User: The target is a bacterial SnoaL-like domain-containing protein.

Target sequence: MQGDPVVSDSLADLADKQAITELIHAYCRAVDRLDVPLGRSIWHEDGYADYGAGYYQGPGRDVIDRICQDHLGLVSHSHLVSNILIRLDGEDAGSEAYVNASLRLMREGAHHQIGVRARYCDRWQKRGDRWGLLHRVVVFDHQEIREVRPMPGHGLPAARDRSDPSYRVLAGGRPEHNEMETR

Starting minibinder sequence: GVDEVIREVRQAVKDIVNDPDATNQDRIDVYKAQIAQVKDYYDKNPDLAADDREQLIYLIKAIQSRLKDQIETGETPFGPGPKIGV

Co-folded model of the target and the binder:
Amino acid sequence: MQGDPVVSDSLADLADKQAITELIHAYCRAVDRLDVPLGRSIWHEDGYADYGAGYYQGPGRDVIDRICQDHLGLVSHSHLVSNILIRLDGEDAGSEAYVNASLRLMREGAHHQIGVRARYCDRWQKRGDRWGLLHRVVVFDHQEIREVRPMPGHGLPAARDRSDPSYRVLAGGRPEHNEMETR
Amino acid sequence: GVDEVIREVRQAVKDIVNDPDATNQDRIDVYKAQIAQVKDYYDKNPDLAADDREQLIYLIKAIQSRLKDQIETGETPFGPGPKIGV
Repeated sequence: MQGDPVVSDSLADLADKQAITELIHAYCRAVDRLDVPLGRSIWHEDGYADYGAGYYQGPGRDVIDRICQDHLGLVSHSHLVSNILIRLDGEDAGSEAYVNASLRLMREGAHHQIGVRARYCDRWQKRGDRWGLLHRVVVFDHQEIREVRPMPGHGLPAARDRSDPSYRVLAGGRPEHNEMETR
Repeated sequence: GVDEVIREVRQAVKDIVNDPDATNQDRIDVYKAQIAQVKDYYDKNPDLAADDREQLIYLIKAIQSRLKDQIETGETPFGPGPKIGV
């Protein structure tokens, strides 16, 4: 008979790729919720972030602090990633992801959106059965600034803290009604 | 709770940064008040979970950095063509 079935190796590869994919998404979530502990936890302690000399080059965990600090004054922000490509090499991996960041602020009494197109070019390493971000290069492409209209005041607004319903549903709970009502 | 304090403080910073009528001194005053509020909550709640304490510490550091920049430059971080990390 032939050797071991390929399926077991394929399942391990799928699990590793899924784990890295989840970490890429968790990074975006960390920035969008200003969740510094979550964002720092994605990085290995010796990880390095290169966001260009004009922005940040240094310890990977500390880039989370810098980005969340810069985002603190924004009205809202979201990071969407797509076209995720992952190549495994044992306990090492590389990935590329396209990121479209949408950052909202007020200028001269009107809402504006800054749209940033970039790519995360990442190296990952598995340590103690956990993947972590070891090295990131961000390739910036362009940004645009345009006036936008906020959503009318309806529904549950997004939150940049752990009251956001995503925390409850990811922990297996039901979203609760927002206790912050207009007075 | 800790989430409510964080939300209120972040809202206050967001509001003053995006207020077109705010002066340099208005922003400085809000940053100082919010730092004091977070420090007071931190000191009064020694039994917080580690992640909660870390969130408060990073929030203080973020506002302290904004305060320093505001005092030194008088500018907002979102002037024409801001540098933006992702």

All structures and binding outcomes discussed here are computed rather than measured.

What does the binder mutation Arg66→Tyr do?

Model: Arg66, in the binder's third helix, hydrogen-bonds to the backbone of target Asp70. The variant outperforms the starting design in silico by a wide margin and becomes the parent, the design on which further mutations are made. Tyr66 hydrogen-bonds to the backbone of target Gln69 and Gly73 and lies against those residues and Leu72. The ring probably helps by covering this surface while still offering a polar group to the exposed backbone.

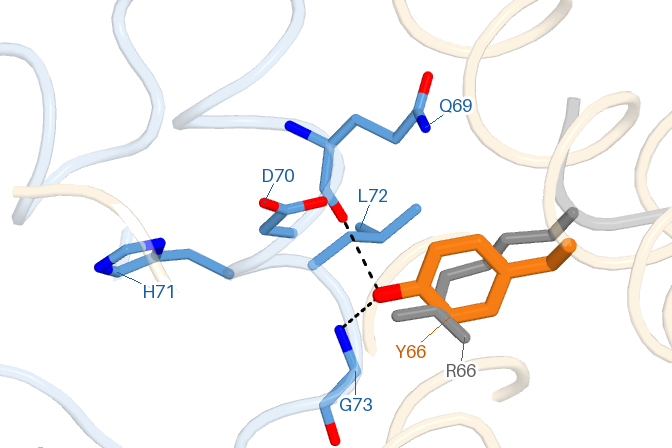
Arg66→Tyr, with the old side chain in gray, the new one in orange and target residues Gln69 to Gly73 in blue. These views use one predicted model apiece and draw its polar contacts as dashes; the text follows the consensus of the predictions, so the two can differ.

User: What about Glu54→Gln together with Tyr58→Lys?

Model: Both sit in helix 3. Glu54 touches target Pro37 and forms a salt bridge with Arg40, while Tyr58 contacts target Val36, Cys68 and Gln69. The calculation strongly disfavors the pair, so the parent stays. No reliable bound structure emerges. Losing a charge pair and an aromatic surface could be responsible, but their effects cannot be separated.

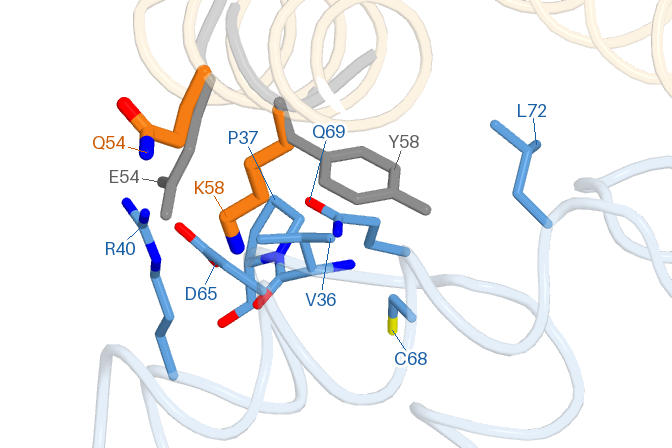
Glu54→Gln and Tyr58→Lys, laid onto the parent's pose near target Val36, Pro37, Arg40 and Gln69.

User: How does Arg10→Trp fare?

Model: From helix 1, Arg10 rests against target Leu34 and Leu72 and hydrogen-bonds to the target backbone at Arg33, Leu34 and Arg160. Tryptophan is predicted to weaken binding greatly and is not kept. The binder cannot be placed with confidence; perhaps the rigid ring does not fit where a flexible chain did.

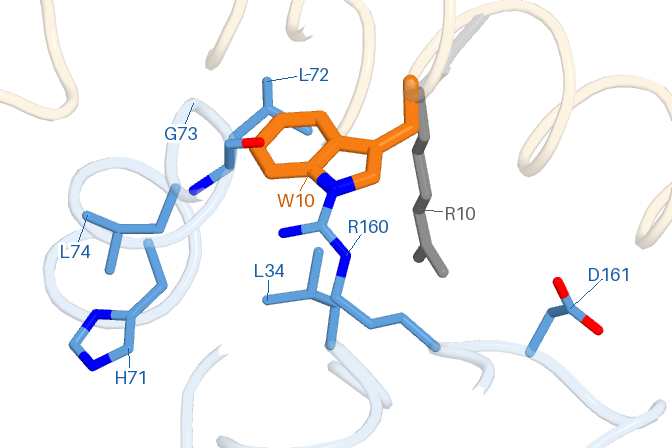
Arg10→Trp, superimposed on the parent's pose beside target Leu34, Leu72 and Arg160.

User: And Lys83→Tyr?

Model: Lys83, in the binder's C-terminal loop, only grazes target Gly54, Tyr55 and Asp70. The prediction is essentially unchanged, and the parent stands. Tyr83 just brushes target Gln143, and binder Gly85 loses its backbone hydrogen bond to target Tyr55. Neither side chain engages much, which may explain the indifference.

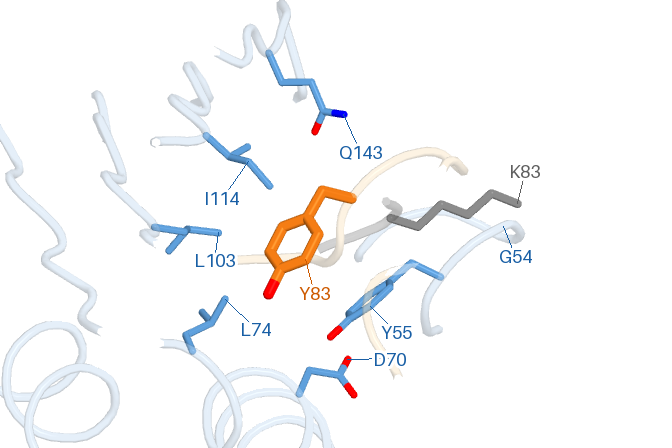
Lys83→Tyr, with target Gly54, Tyr55, Asp70 and Gln143.

User: What happens with Glu54→Lys plus Leu59→Tyr?

Model: Glu54 pairs with target Arg40, and Leu59, also in helix 3, leans on target Leu72. This variant underperforms badly in silico and is dropped. Lys54 finds no stable partner, Tyr59 hardly reaches Leu72, and the salt bridges from binder Asp3 and Asp52 to target Arg162 disappear. A positive charge near Arg40 and a poorly fitting ring are both plausible causes.

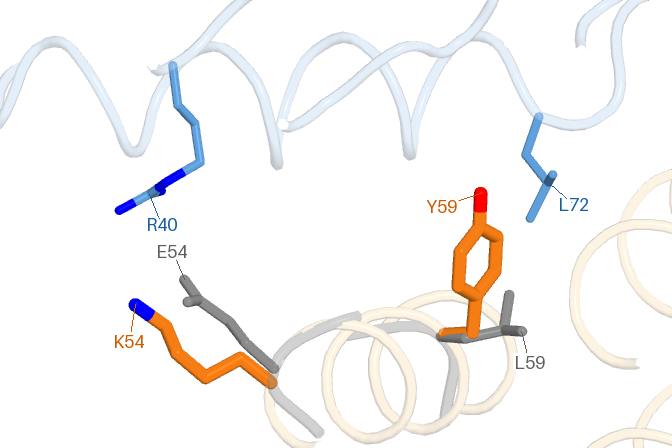
Glu54→Lys and Leu59→Tyr near target Arg40 and Leu72, with the parent laid onto the variant's pose.

User: What does Ala62→Val do?

Model: Ala62, in helix 3, sits against target Gln69. Valine is disfavored by the calculation, so alanine remains. Val62 adds contact with target Leu72, but neighboring binder Tyr58 loses its packing against Gln69 and trades a hydrogen bond to target Cys68 for one to Asp65. The branched side chain may crowd this spot, and it also suits a helix less well.

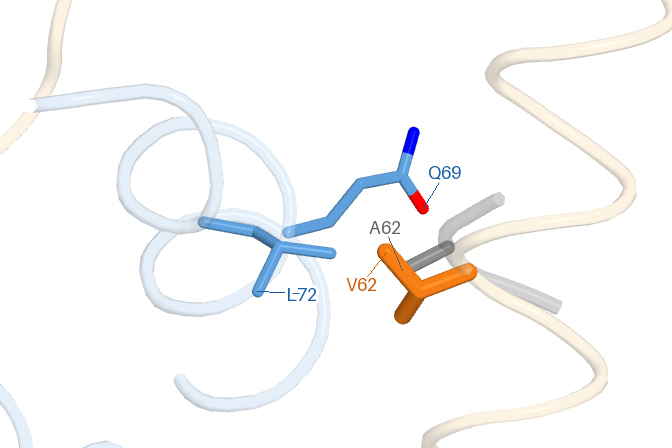
Ala62→Val, beside target Gln69 and Leu72.

User: How about Ile84→Glu?

Model: Ile84, in the terminal loop, touches target Leu103. The variant comes out level with the parent in silico and is not adopted. Glu84 lies against target Phe140 instead, while binder Tyr58 shifts toward target Arg40. The Leu103 contact appears dispensable.

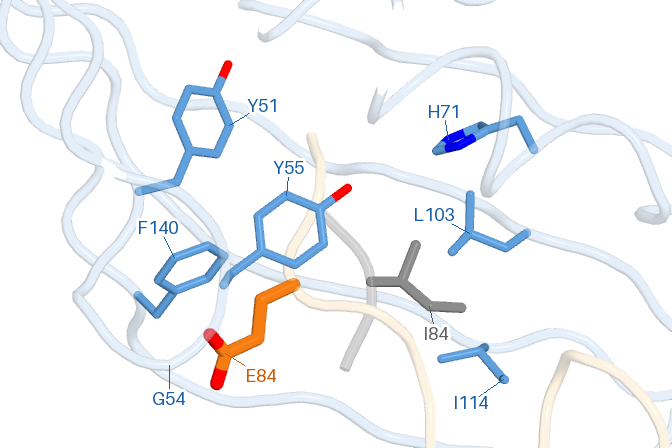
Ile84→Glu, with target Leu103, Ile114 and Phe140.

User: What is predicted for Tyr66→Trp?

Model: Tyr66 covers target Gln69, Leu72 and Gly73, with hydrogen bonds to the backbone there. The calculation has no real preference, so tyrosine stays. Trp66 keeps the hydrogen bond to Gln69 and still covers Leu72 and Gly73, suggesting that either ring can serve. Binder Glu54 loses its salt bridge to target Arg40 at no evident net cost.

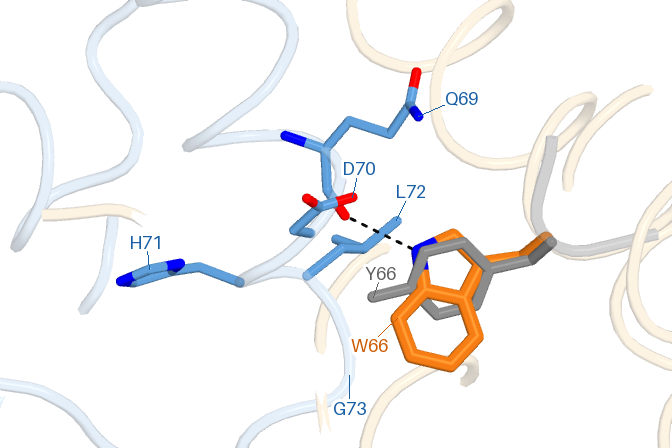
Tyr66→Trp, along target residues Gln69 to Gly73.

User: And Tyr66→Ser?

Model: This removes the ring that spans target Gln69, Leu72 and Gly73. Binding is predicted to weaken, and the parent is retained. Ser66 scarcely reaches Gln69, and binder Glu54 loses its Pro37 contact and Arg40 salt bridge with the target. Taken with tyrosine and tryptophan, this suggests that a hydroxyl cannot substitute for a broad aromatic face.

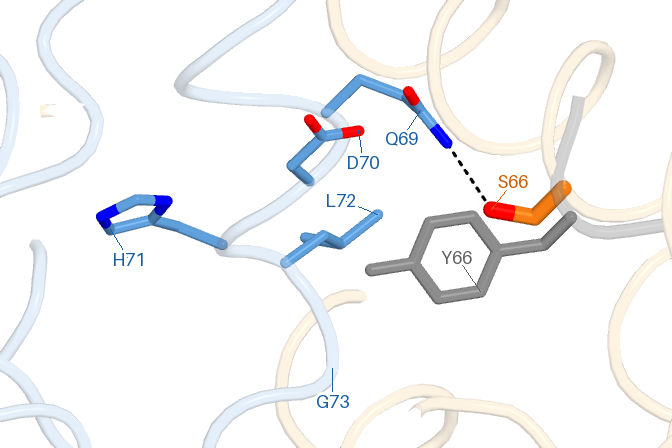
Tyr66→Ser, facing target residues Gln69 to Gly73.

User: What about Tyr58→Trp?

Model: Tyr58 lies against target Val36, Cys68 and Gln69, hydrogen-bonding to the backbone of Cys68 and Gln69. Tryptophan is favored by the calculation, and this variant becomes the parent. Trp58 keeps those packing partners, extends to target Leu34 and Asp65, and hydrogen-bonds to the Asp65 backbone. The larger ring likely fills this partly hydrophobic patch more completely.

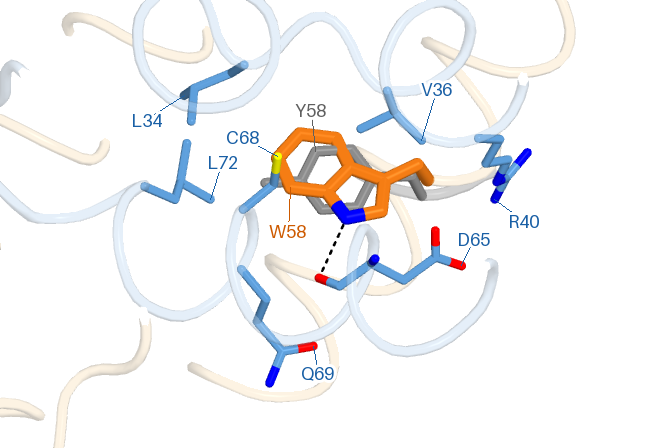
Tyr58→Trp, among target Leu34, Val36, Asp65, Cys68 and Gln69.

User: How does Val86→Met compare?

Model: Val86, the binder's C-terminal residue, nestles among target His79, Val116 and Tyr120, and its backbone hydrogen-bonds to target Tyr27 and Tyr51. Predicted binding is about the same, so valine stays. Met86 also reaches target Val99, Ala101 and Phe140, but binder Gly79 and Pro80 lose backbone hydrogen bonds to target Arg107. The gains and losses may cancel.

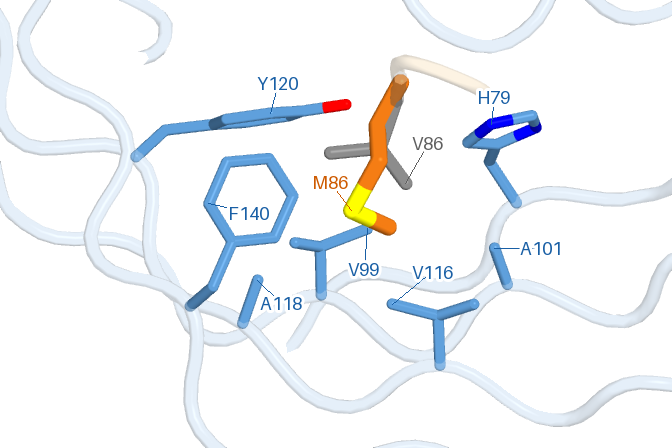
Val86→Met, with target His79, Val99, Ala101, Val116, Tyr120 and Phe140.

User: And Val13→Met?

Model: Val13, in helix 1, touches target Leu72. The variant neither outperforms nor underperforms in silico and is set aside. Met13 meets only the same leucine, so its extra length seems to add nothing.

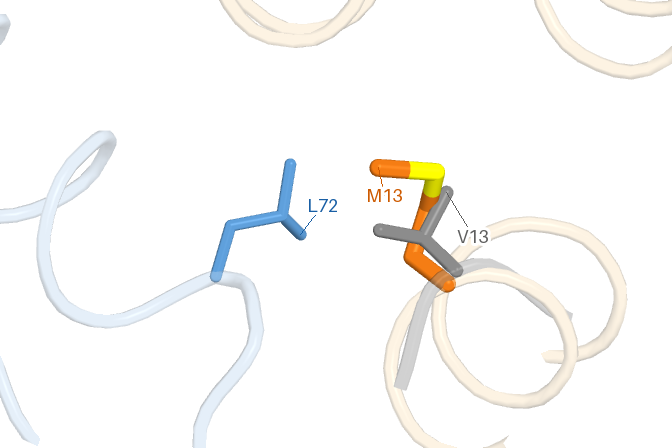
Val13→Met, next to target Leu72.

User: What comes of Arg10→Met with Phe78→Tyr?

Model: Arg10 hydrogen-bonds to the target backbone and touches target Leu34 and Leu72. Phe78, in the terminal loop, rests on target Gly73, Leu74 and Leu105. Together the mutations are predicted to strengthen binding, and both pass into the new parent. Met10 gives up the hydrogen bonds but fits against target Leu34, Leu72 and Arg160, perhaps bending where tryptophan could not. Tyr78 keeps the ring's contacts and adds hydrogen bonds to the target backbone at Asp70, Gly73 and Leu74. Either mutation, or both, could supply the gain.

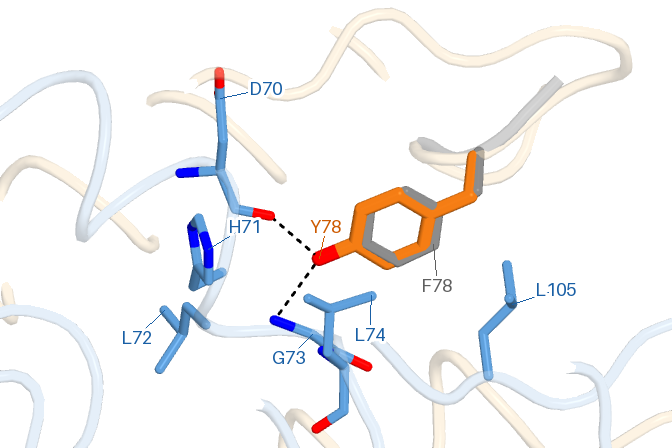
Phe78→Tyr, with target Asp70, Gly73, Leu74 and Leu105.

User: What about Asp3→Asn with Trp58→Leu?

Model: Asp3, in helix 1, forms a salt bridge with target Arg162 while lying close to the like-charged Asp161. Trp58 covers target Leu34, Val36, Asp65, Cys68 and Gln69. In silico the variant underperforms by a large margin, and neither mutation is kept. Asn3 only skims Arg162, and Leu58 retains just Val36 and Asp65. The lost ring is a likely cause, though this variant does not isolate it.

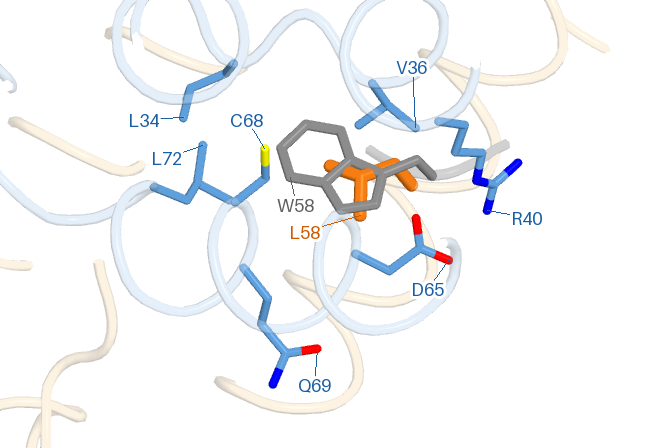
Trp58→Leu, among target Leu34, Val36, Asp65, Cys68 and Gln69.

User: What does Asp52→Asn do?

Model: Asp52, in helix 3, also pairs with target Arg162. The calculation rates the variant about equal to the parent, which stays. Asn52 has no lasting target contact, and binder Asp3 loses its salt bridge too. Charge pairing with Arg162 therefore seems to contribute little.

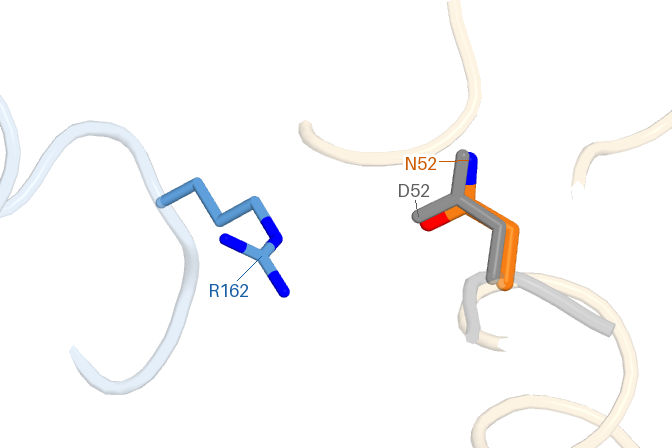
Asp52→Asn, near target Arg162.

User: And Val86→Tyr?

Model: Val86 still sits against target His79, Val116 and Tyr120. Predicted binding hardly moves, so the parent is unchanged. Tyr86 contacts target Val116, Ala118 and Val138, with backbone hydrogen bonds to target Tyr27 and Tyr120. Elsewhere the binder's loop gains some hydrogen bonds and loses others. The pocket apparently accepts larger side chains without rewarding them.

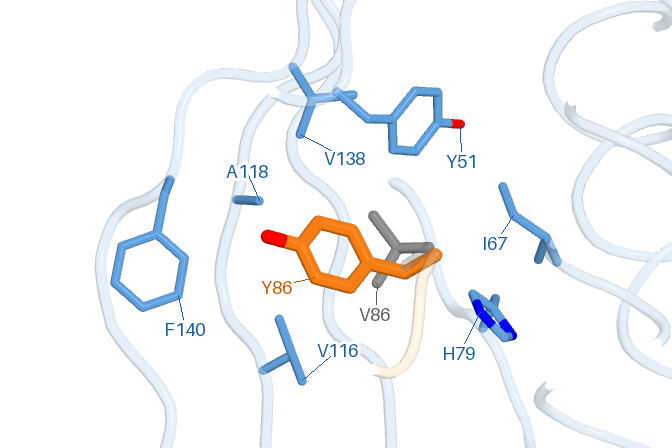
Val86→Tyr, with target His79, Val116, Ala118 and Val138.

User: Which design ranks best overall?

Model: The one carrying Arg66→Tyr, Tyr58→Trp, Arg10→Met and Phe78→Tyr. It far outperforms the starting design in silico, and its interface is predicted with confidence.

Its sequence is: GVDEVIREVMQAVKDIVNDPDATNQDRIDVYKAQIAQVKDYYDKNPDLAADDREQLIWLIKAIQSYLKDQIETGETPYGPGPKIGV

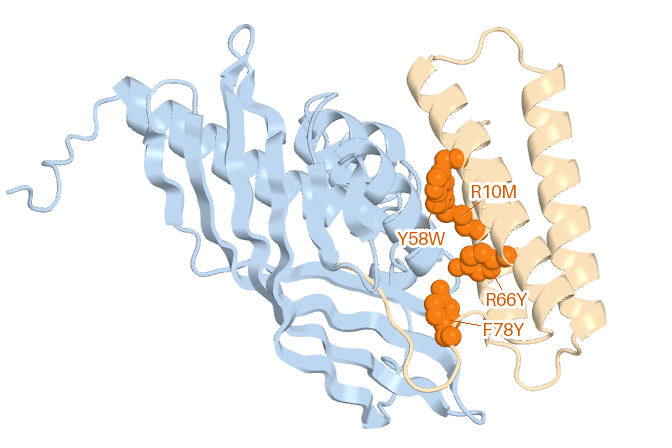
The final complex, with the target in pale blue, the binder in pale orange and side chains that differ from the start as orange spheres.

User: What does this target want from a binder?

Model: The predictions favor aromatic side chains that cover the target's surface and hydrogen-bond to its backbone between Asp65 and Leu74. On binder helix 3, that means tryptophan at 58 and tyrosine or tryptophan at 66, with a small alanine between them at 62. Methionine at binder position 10 and tyrosine at 78 are favored as a pair. The binder's tail reaches into a largely hydrophobic pocket, where valine, methionine and tyrosine at 86 do about equally well, and the mutations at 13, 52, 83 and 84 make little difference.

The calculations argue against tryptophan at 10, valine at 62 and serine at 66. They also strongly disfavor variants that remove the ring at 58, replace Glu54 or put tyrosine at 59, although those changes appear only in paired mutations, so their individual costs remain uncertain.